Side-chain requirements for a minibinder against a NifU N-terminal domain

The target is the NIF system FeS cluster assembly NifU N-terminal domain-containing protein from Pseudomonadota: MIDNIYSYTILKHAACISKIGRLNNPDATSKKHAHLCGSTVLVDLKIDNNIVTDFSHEVNACVLGQASSSILAHHIIGKKTQDIKMLHKIIQYMLIKDGPPPSAPFEAFSCLQPIKDYKERHASTMLTFNAVIDCIEQIEEKTND

The starting design is a 65-residue minibinder: SDELAKKILSLVEKVEKGDYKAELELLINALELAKEKGIDEKEIEDIFFSHNYVDKIKKLVKKYQ

The site combines the target's N-terminal stretch, from Met1 to Ile17, with segments around Cys37, Val63 and Arg121. Helix 2 of the binder lies against target Tyr8, Leu11 and Ala15, while helix 3 runs past Ile2 and Tyr6. The following loop and helix 4 meet target Cys37, Gly38 and the region from Asn60 to Gln66.

All structures, and all judgements of whether binding rises, falls or holds, are computed rather than measured. Substitutions are always in the binder, and each mutant is made from and compared with the best design so far, the incumbent.

(1) With Glu23Lys, predicted affinity increases greatly over the starting design. Like the glutamate, this helix 2 lysine packs on target Ala15 and hydrogen-bonds to Gln66. Binder Tyr53 gains packing on target Gln66, while binder Tyr20 leaves target Ile17. These shifts hardly explain the gain, though the reversed charge may contribute. The mutant becomes the incumbent.

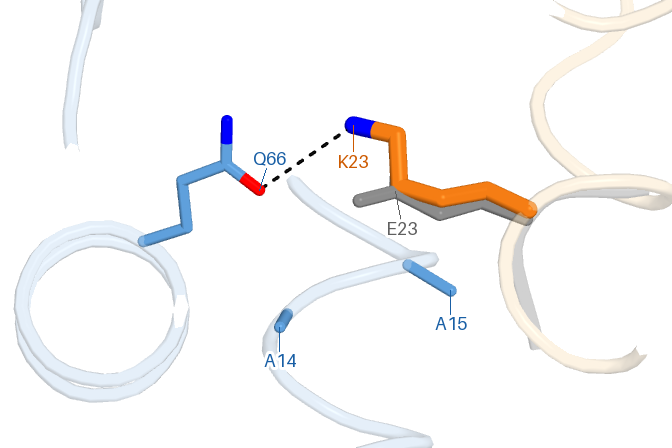
Glu23Lys beside target Ala14, Ala15 and Gln66, with the old side chain gray, the new one orange and target residues blue. Each close-up shows one of several predicted models, with close polar atoms joined by dashes; only those that persist from model to model count as bonds in the text.

(2) For Leu24Trp, Leu27Phe and Phe48Ile, binding is expected to fall sharply, and the incumbent stays. Previously, Leu24 rested on target Tyr8, Leu11 and Lys12, Leu27 on Leu11, and Phe48 on Tyr6 and Val63. The mutant cannot be placed reliably on the target. Crowding around target Leu11 is plausible, but no substitution can be singled out.

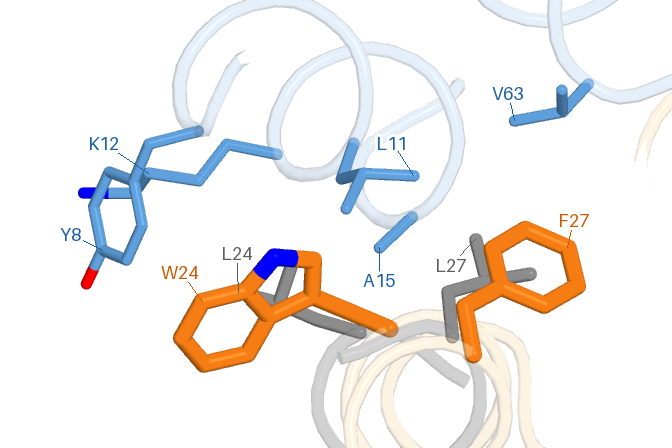
Leu24Trp and Leu27Phe with target Tyr8, Leu11, Lys12 and Val63.

(3) Versus the incumbent, Leu27Val is predicted to bind far worse and is discarded. No dependable complex emerges. Valine is shorter than leucine and less favorable in a helix, so it may fail to reach target Leu11 or may unsettle helix 2.

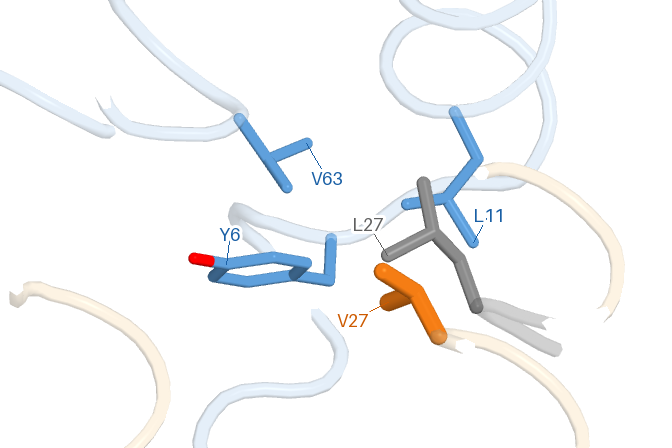
Leu27Val near target Tyr6, Leu11 and Val63.

(4) In the Phe48Leu and His51Pro mutant, the modelled association is stronger, and both substitutions are retained. Leu48 preserves the packing on target Tyr6 and Val63 and the backbone hydrogen bond to Val63. Pro51 gives up histidine's hydrogen bonding to the target Cys37 backbone but still covers Gly38, Asn60 and Ala61. Binder Glu45 gains packing on target Met1 and a hydrogen bond to Tyr6, and binder Phe49 reaches target Cys62. Proline may usefully stiffen the loop, although its contribution is not isolated.

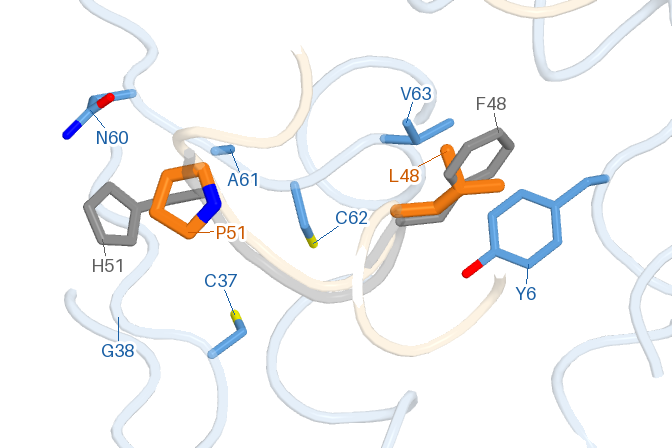
His51Pro and Phe48Leu among target Tyr6, Cys37, Gly38, Asn60, Ala61 and Val63.

(5) Leu24Phe with Ile44Leu greatly decreases predicted affinity, and neither is kept. Phe24 still meets target Leu11 and Lys12 but loses Tyr8, while Leu44 packs on target Ile2 as isoleucine did. Such modest differences leave the size of the loss unexplained.

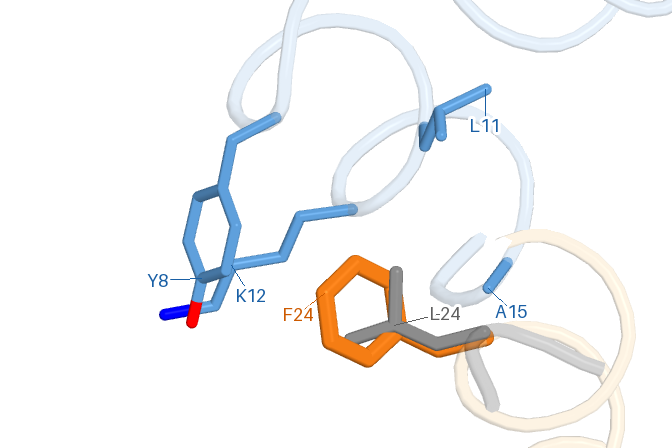
Leu24Phe against target Tyr8, Leu11, Lys12 and Ala15.

(6) For Lys23Met, Leu24Ile and Leu48Ile, binding is expected to drop steeply, so the incumbent stands. How the mutant would sit is unresolved. Methionine removes the charge beside target Ala15, and the isoleucines, branching close to the backbone, may fit poorly where leucines met target Leu11 and Val63.

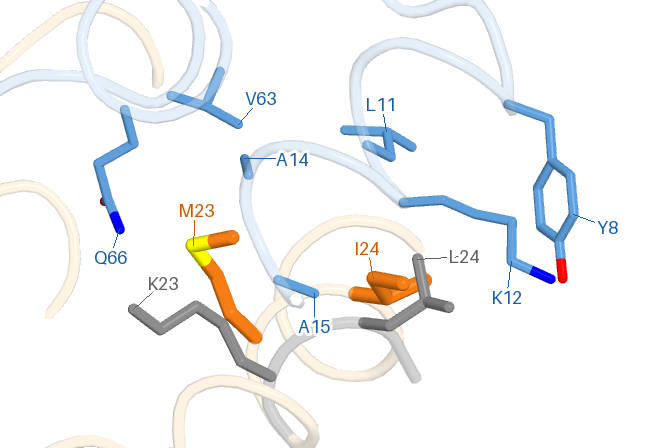
Leu24Ile and Lys23Met near target Tyr8, Leu11, Ala15 and Gln66.

(7) The Leu24Ile, Glu41Leu and Pro51Gly mutant is predicted to bind much worse and is set aside. Its placement is uncertain. Besides altering the contacts with target Leu11 and Ile2, it removes the ring covering Gly38, Asn60 and Ala61 and probably loosens the binder's loop. Leu24Ile recurs here, but again in company.

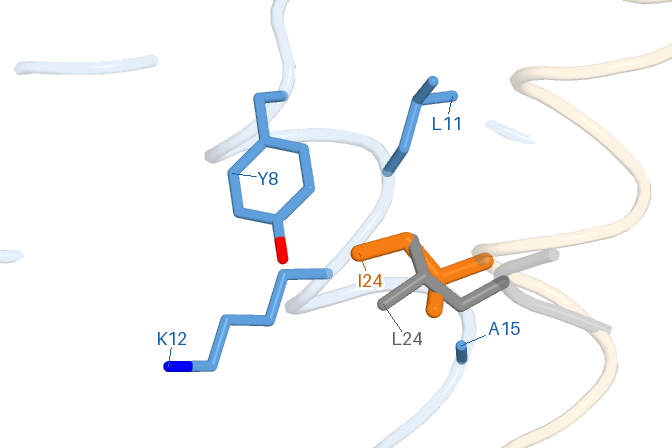
Leu24Ile beside target Tyr8, Leu11, Lys12 and Ala15.

(8) In the Lys35Met mutant, the computed interaction is far weaker, and lysine is retained. Lys35 in helix 2 forms a salt bridge with target Asp3, whereas the uncharged methionine finds no lasting partner. Since nothing else is substituted, this charge pair appears important.

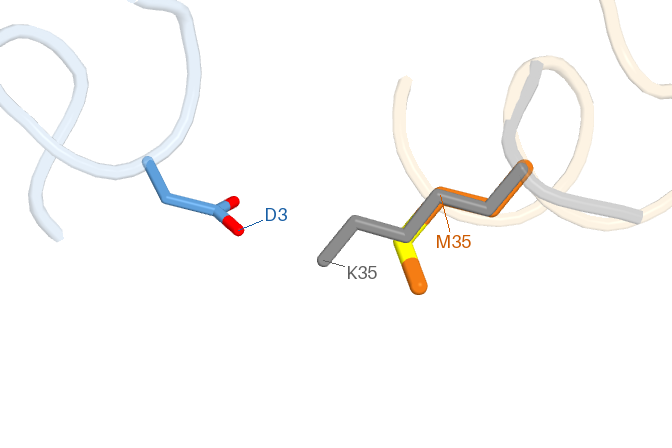
Lys35Met opposite target Asp3.

(9) Val12Ala, Tyr20Arg and Phe49Gly together increase predicted affinity, giving a new incumbent. Binder position 12, in helix 1, makes no persistent target contact before or after. Tyr20 only grazed target Ala15, whereas Arg20 hydrogen-bonds to the Ile17 backbone. Gly49 surrenders phenylalanine's packing on target Leu36, Cys37, Cys62 and Arg121, leaving only glancing contact.

Elsewhere, binder Lys23 bonds to target Gln66 again, Leu27 reaches target Val63, and Glu45 trades target Met1 for Tyr118. Removing the ring may let the binder settle differently, but the credit cannot be apportioned.

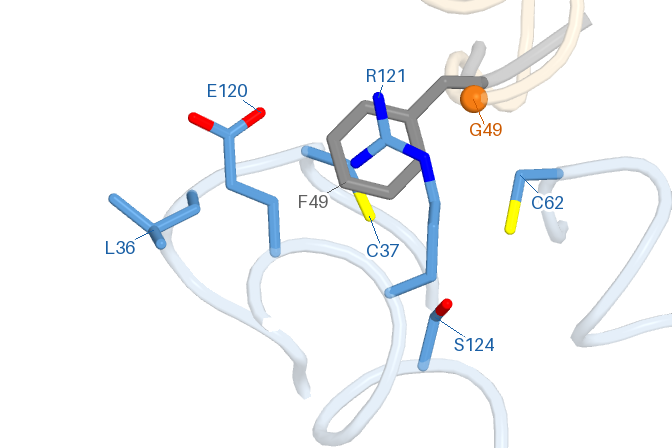
Phe49Gly among target Leu36, Cys37, Cys62 and Arg121.

(10) For Ile28Thr and Tyr53Phe, binding is expected to hold roughly level, leaving the incumbent in place. Thr28 still packs on target Tyr8. Phe53 keeps its contacts with target Cys62, Val63 and Gln66 but loses the hydrogen bond to Gln66, suggesting that the ring matters more than its hydroxyl.

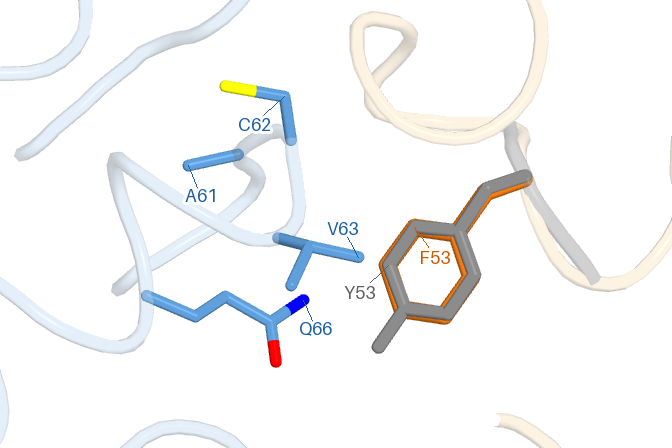
Tyr53Phe against target Ala61, Cys62, Val63 and Gln66.

(11) Lys42Arg is predicted to bind about as well as the incumbent and is not adopted. The helix 3 lysine has no stable target partner, whereas arginine forms a salt bridge with target Glu120. Competition from water may make this peripheral pair worth little.

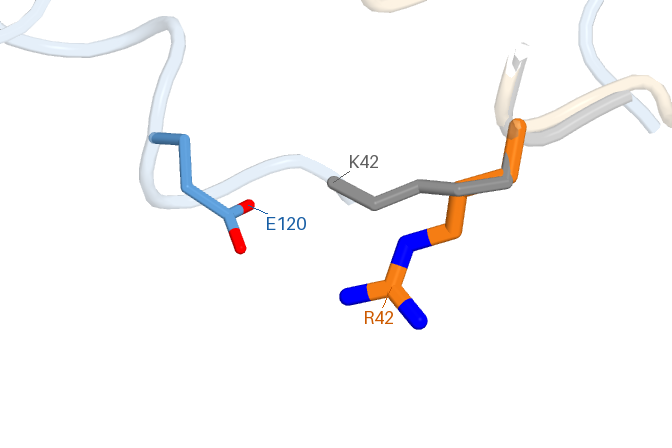
Lys42Arg opposite target Glu120.

(12) In the Lys23Tyr, Gly49Ile and Pro51Asn mutant, modelled binding is much weaker, and the incumbent remains. Tyr23 keeps target Ala15 but loses the hydrogen bonds to Gln66 and the Ala14 backbone. Ile49 packs on target Arg121. Asn51 bonds to the target Gly38 backbone but packs only on Asn60 and Ala61. Binder Arg20 also releases target Ile17, and Glu45 loses packing on target Tyr6 and Tyr118. These scattered losses apparently outweigh the new contacts.

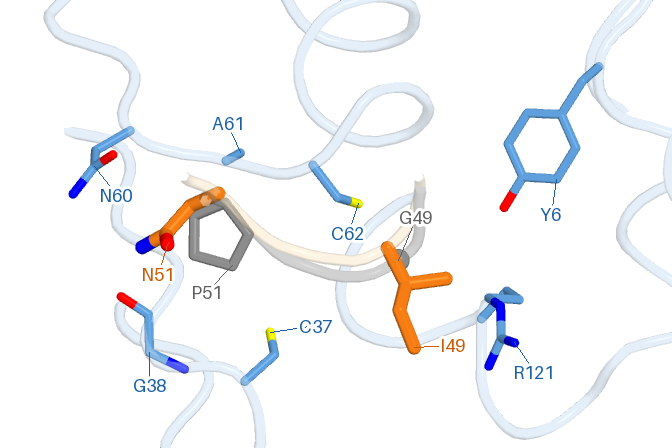
Pro51Asn and Gly49Ile near target Cys37, Gly38, Asn60, Ala61 and Arg121.

(13) With Leu24Phe alone, predicted affinity roughly matches that of the incumbent, which is kept. The ring retains target Tyr8 and Leu11 and adds Lys12, while binder Ile28 gains target Leu11. The loss in mutant 5 may therefore reflect Ile44Leu, the pairing, or the earlier background.

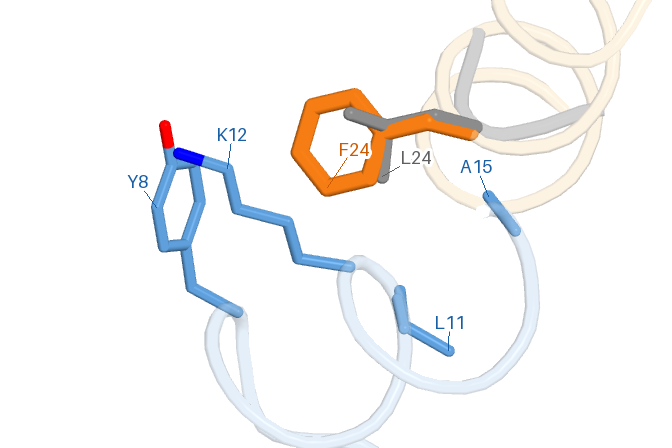
Leu24Phe with target Tyr8, Leu11, Lys12 and Ala15.

(14) For Arg20Thr, Leu27Lys and Lys35Ile, binding is expected to fall heavily, and none is carried forward. No trustworthy arrangement is found. The substitutions remove the side chains bonding to target Ile17 and Asp3 and put a charge where leucine met Leu11 and Val63. The loss agrees with the sensitivity of binder positions 27 and 35 in mutants 3 and 8.

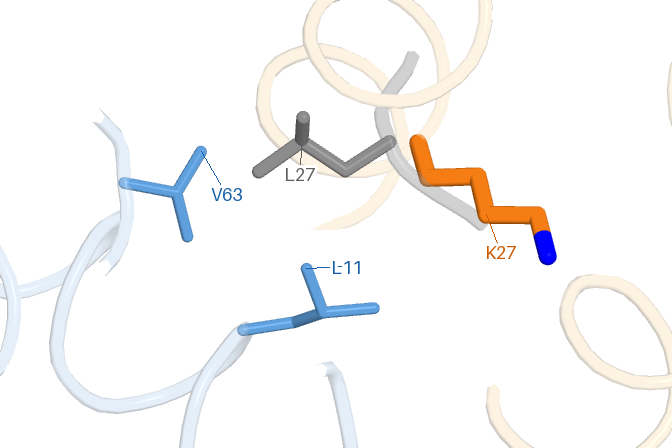
Leu27Lys near target Leu11 and Val63.

(15) Leu48Tyr is predicted to bind about as well as the incumbent, so leucine stays. Tyrosine preserves both the packing on target Tyr6 and Val63 and the backbone bond to Val63. The position evidently has room for an aromatic ring.

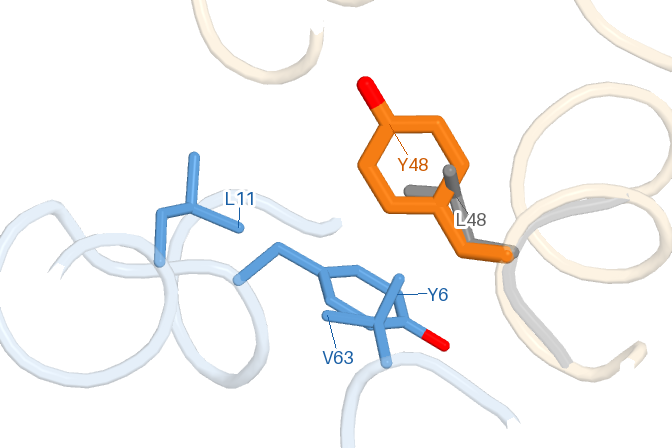
Leu48Tyr with target Tyr6, Leu11 and Val63.

(16) In the Glu41Ser, Glu45Leu and Leu48Asn mutant, the computed association is far weaker, and the incumbent is unchanged. The mutant's position on the target is unreliable. Serine shortens the side chain that met target Met1 and Ile2. Leucine cannot reproduce Glu45's hydrogen bond to target Tyr6 or salt bridge with Arg121, and asparagine brings polarity against Val63. Any of these could contribute.

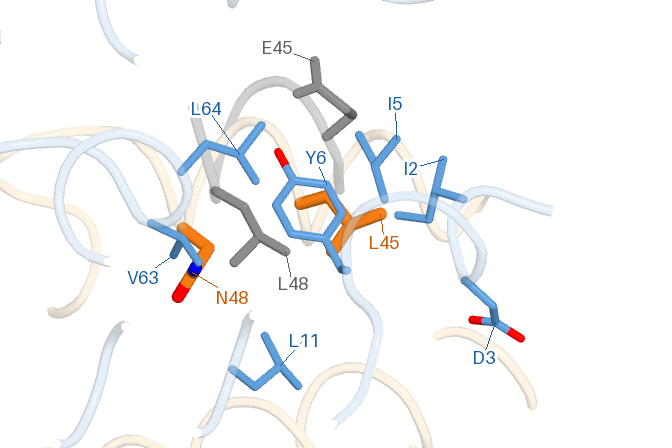
Glu45Leu and Leu48Asn, laid onto the earlier design's pose, near target Ile2, Tyr6, Leu11 and Val63.

(17) Leu24Arg, Ile44Asp and Glu45Gln greatly decrease predicted affinity and are discarded. The complex cannot be modelled with confidence. Charges replace the leucine on target Tyr8 and Leu11 and the isoleucine brushing Ile2, while glutamine forfeits the salt bridge with target Arg121. These mismatches are plausible causes but cannot be separated.

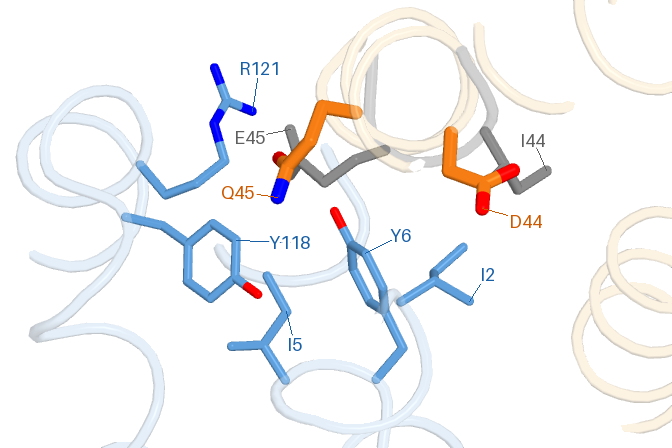
Glu45Gln and Ile44Asp near target Ile2, Tyr6, Tyr118 and Arg121.

The best design is mutant 9, which carries Val12Ala, Tyr20Arg, Glu23Lys, Phe48Leu, Phe49Gly and His51Pro. It has a confidently modelled interface and is predicted to bind far better than the starting design.

Its sequence is: SDELAKKILSLAEKVEKGDRKAKLELLINALELAKEKGIDEKEIEDILGSPNYVDKIKKLVKKYQ

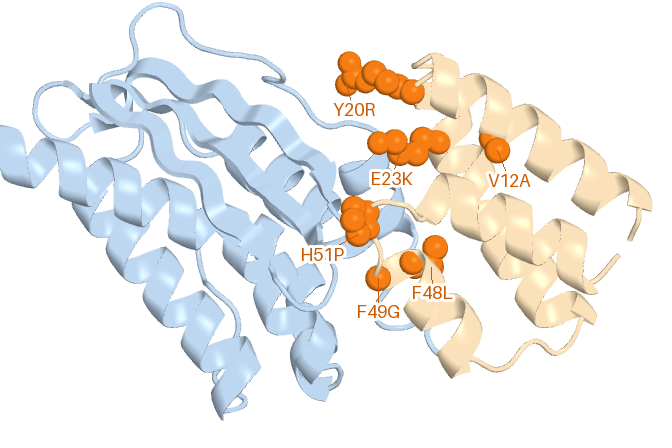
The final complex, with the target pale blue, the binder pale orange and side chains that differ from the start as orange spheres.

The predictions favor a hydrophobic center over target Tyr6, Tyr8, Leu11 and Val63. This calls for leucine at binder position 27, leucine or phenylalanine at 24, and leucine or an aromatic residue at 48. An aromatic ring at 53 covers target Cys62 and Val63.

Around this center, the predictions favor Lys23 beside target Ala14, Ala15 and Gln66, and Lys35 paired with target Asp3. Binder Glu45 and Asp46 pair with target Arg121 despite the nearby Glu120, although neither is tested alone. Arg20 at the target Ile17 backbone, Gly49, and Pro51 over the target Gly38 and Asn60 strands are likewise supported only in combination.

The clearest things to avoid are shortening binder Leu27 to valine and removing the charge of Lys35. Evidence from combined substitutions also argues against isoleucine at 24 or 48, charged or polar residues in the hydrophobic center, and replacing Glu45 or Pro51.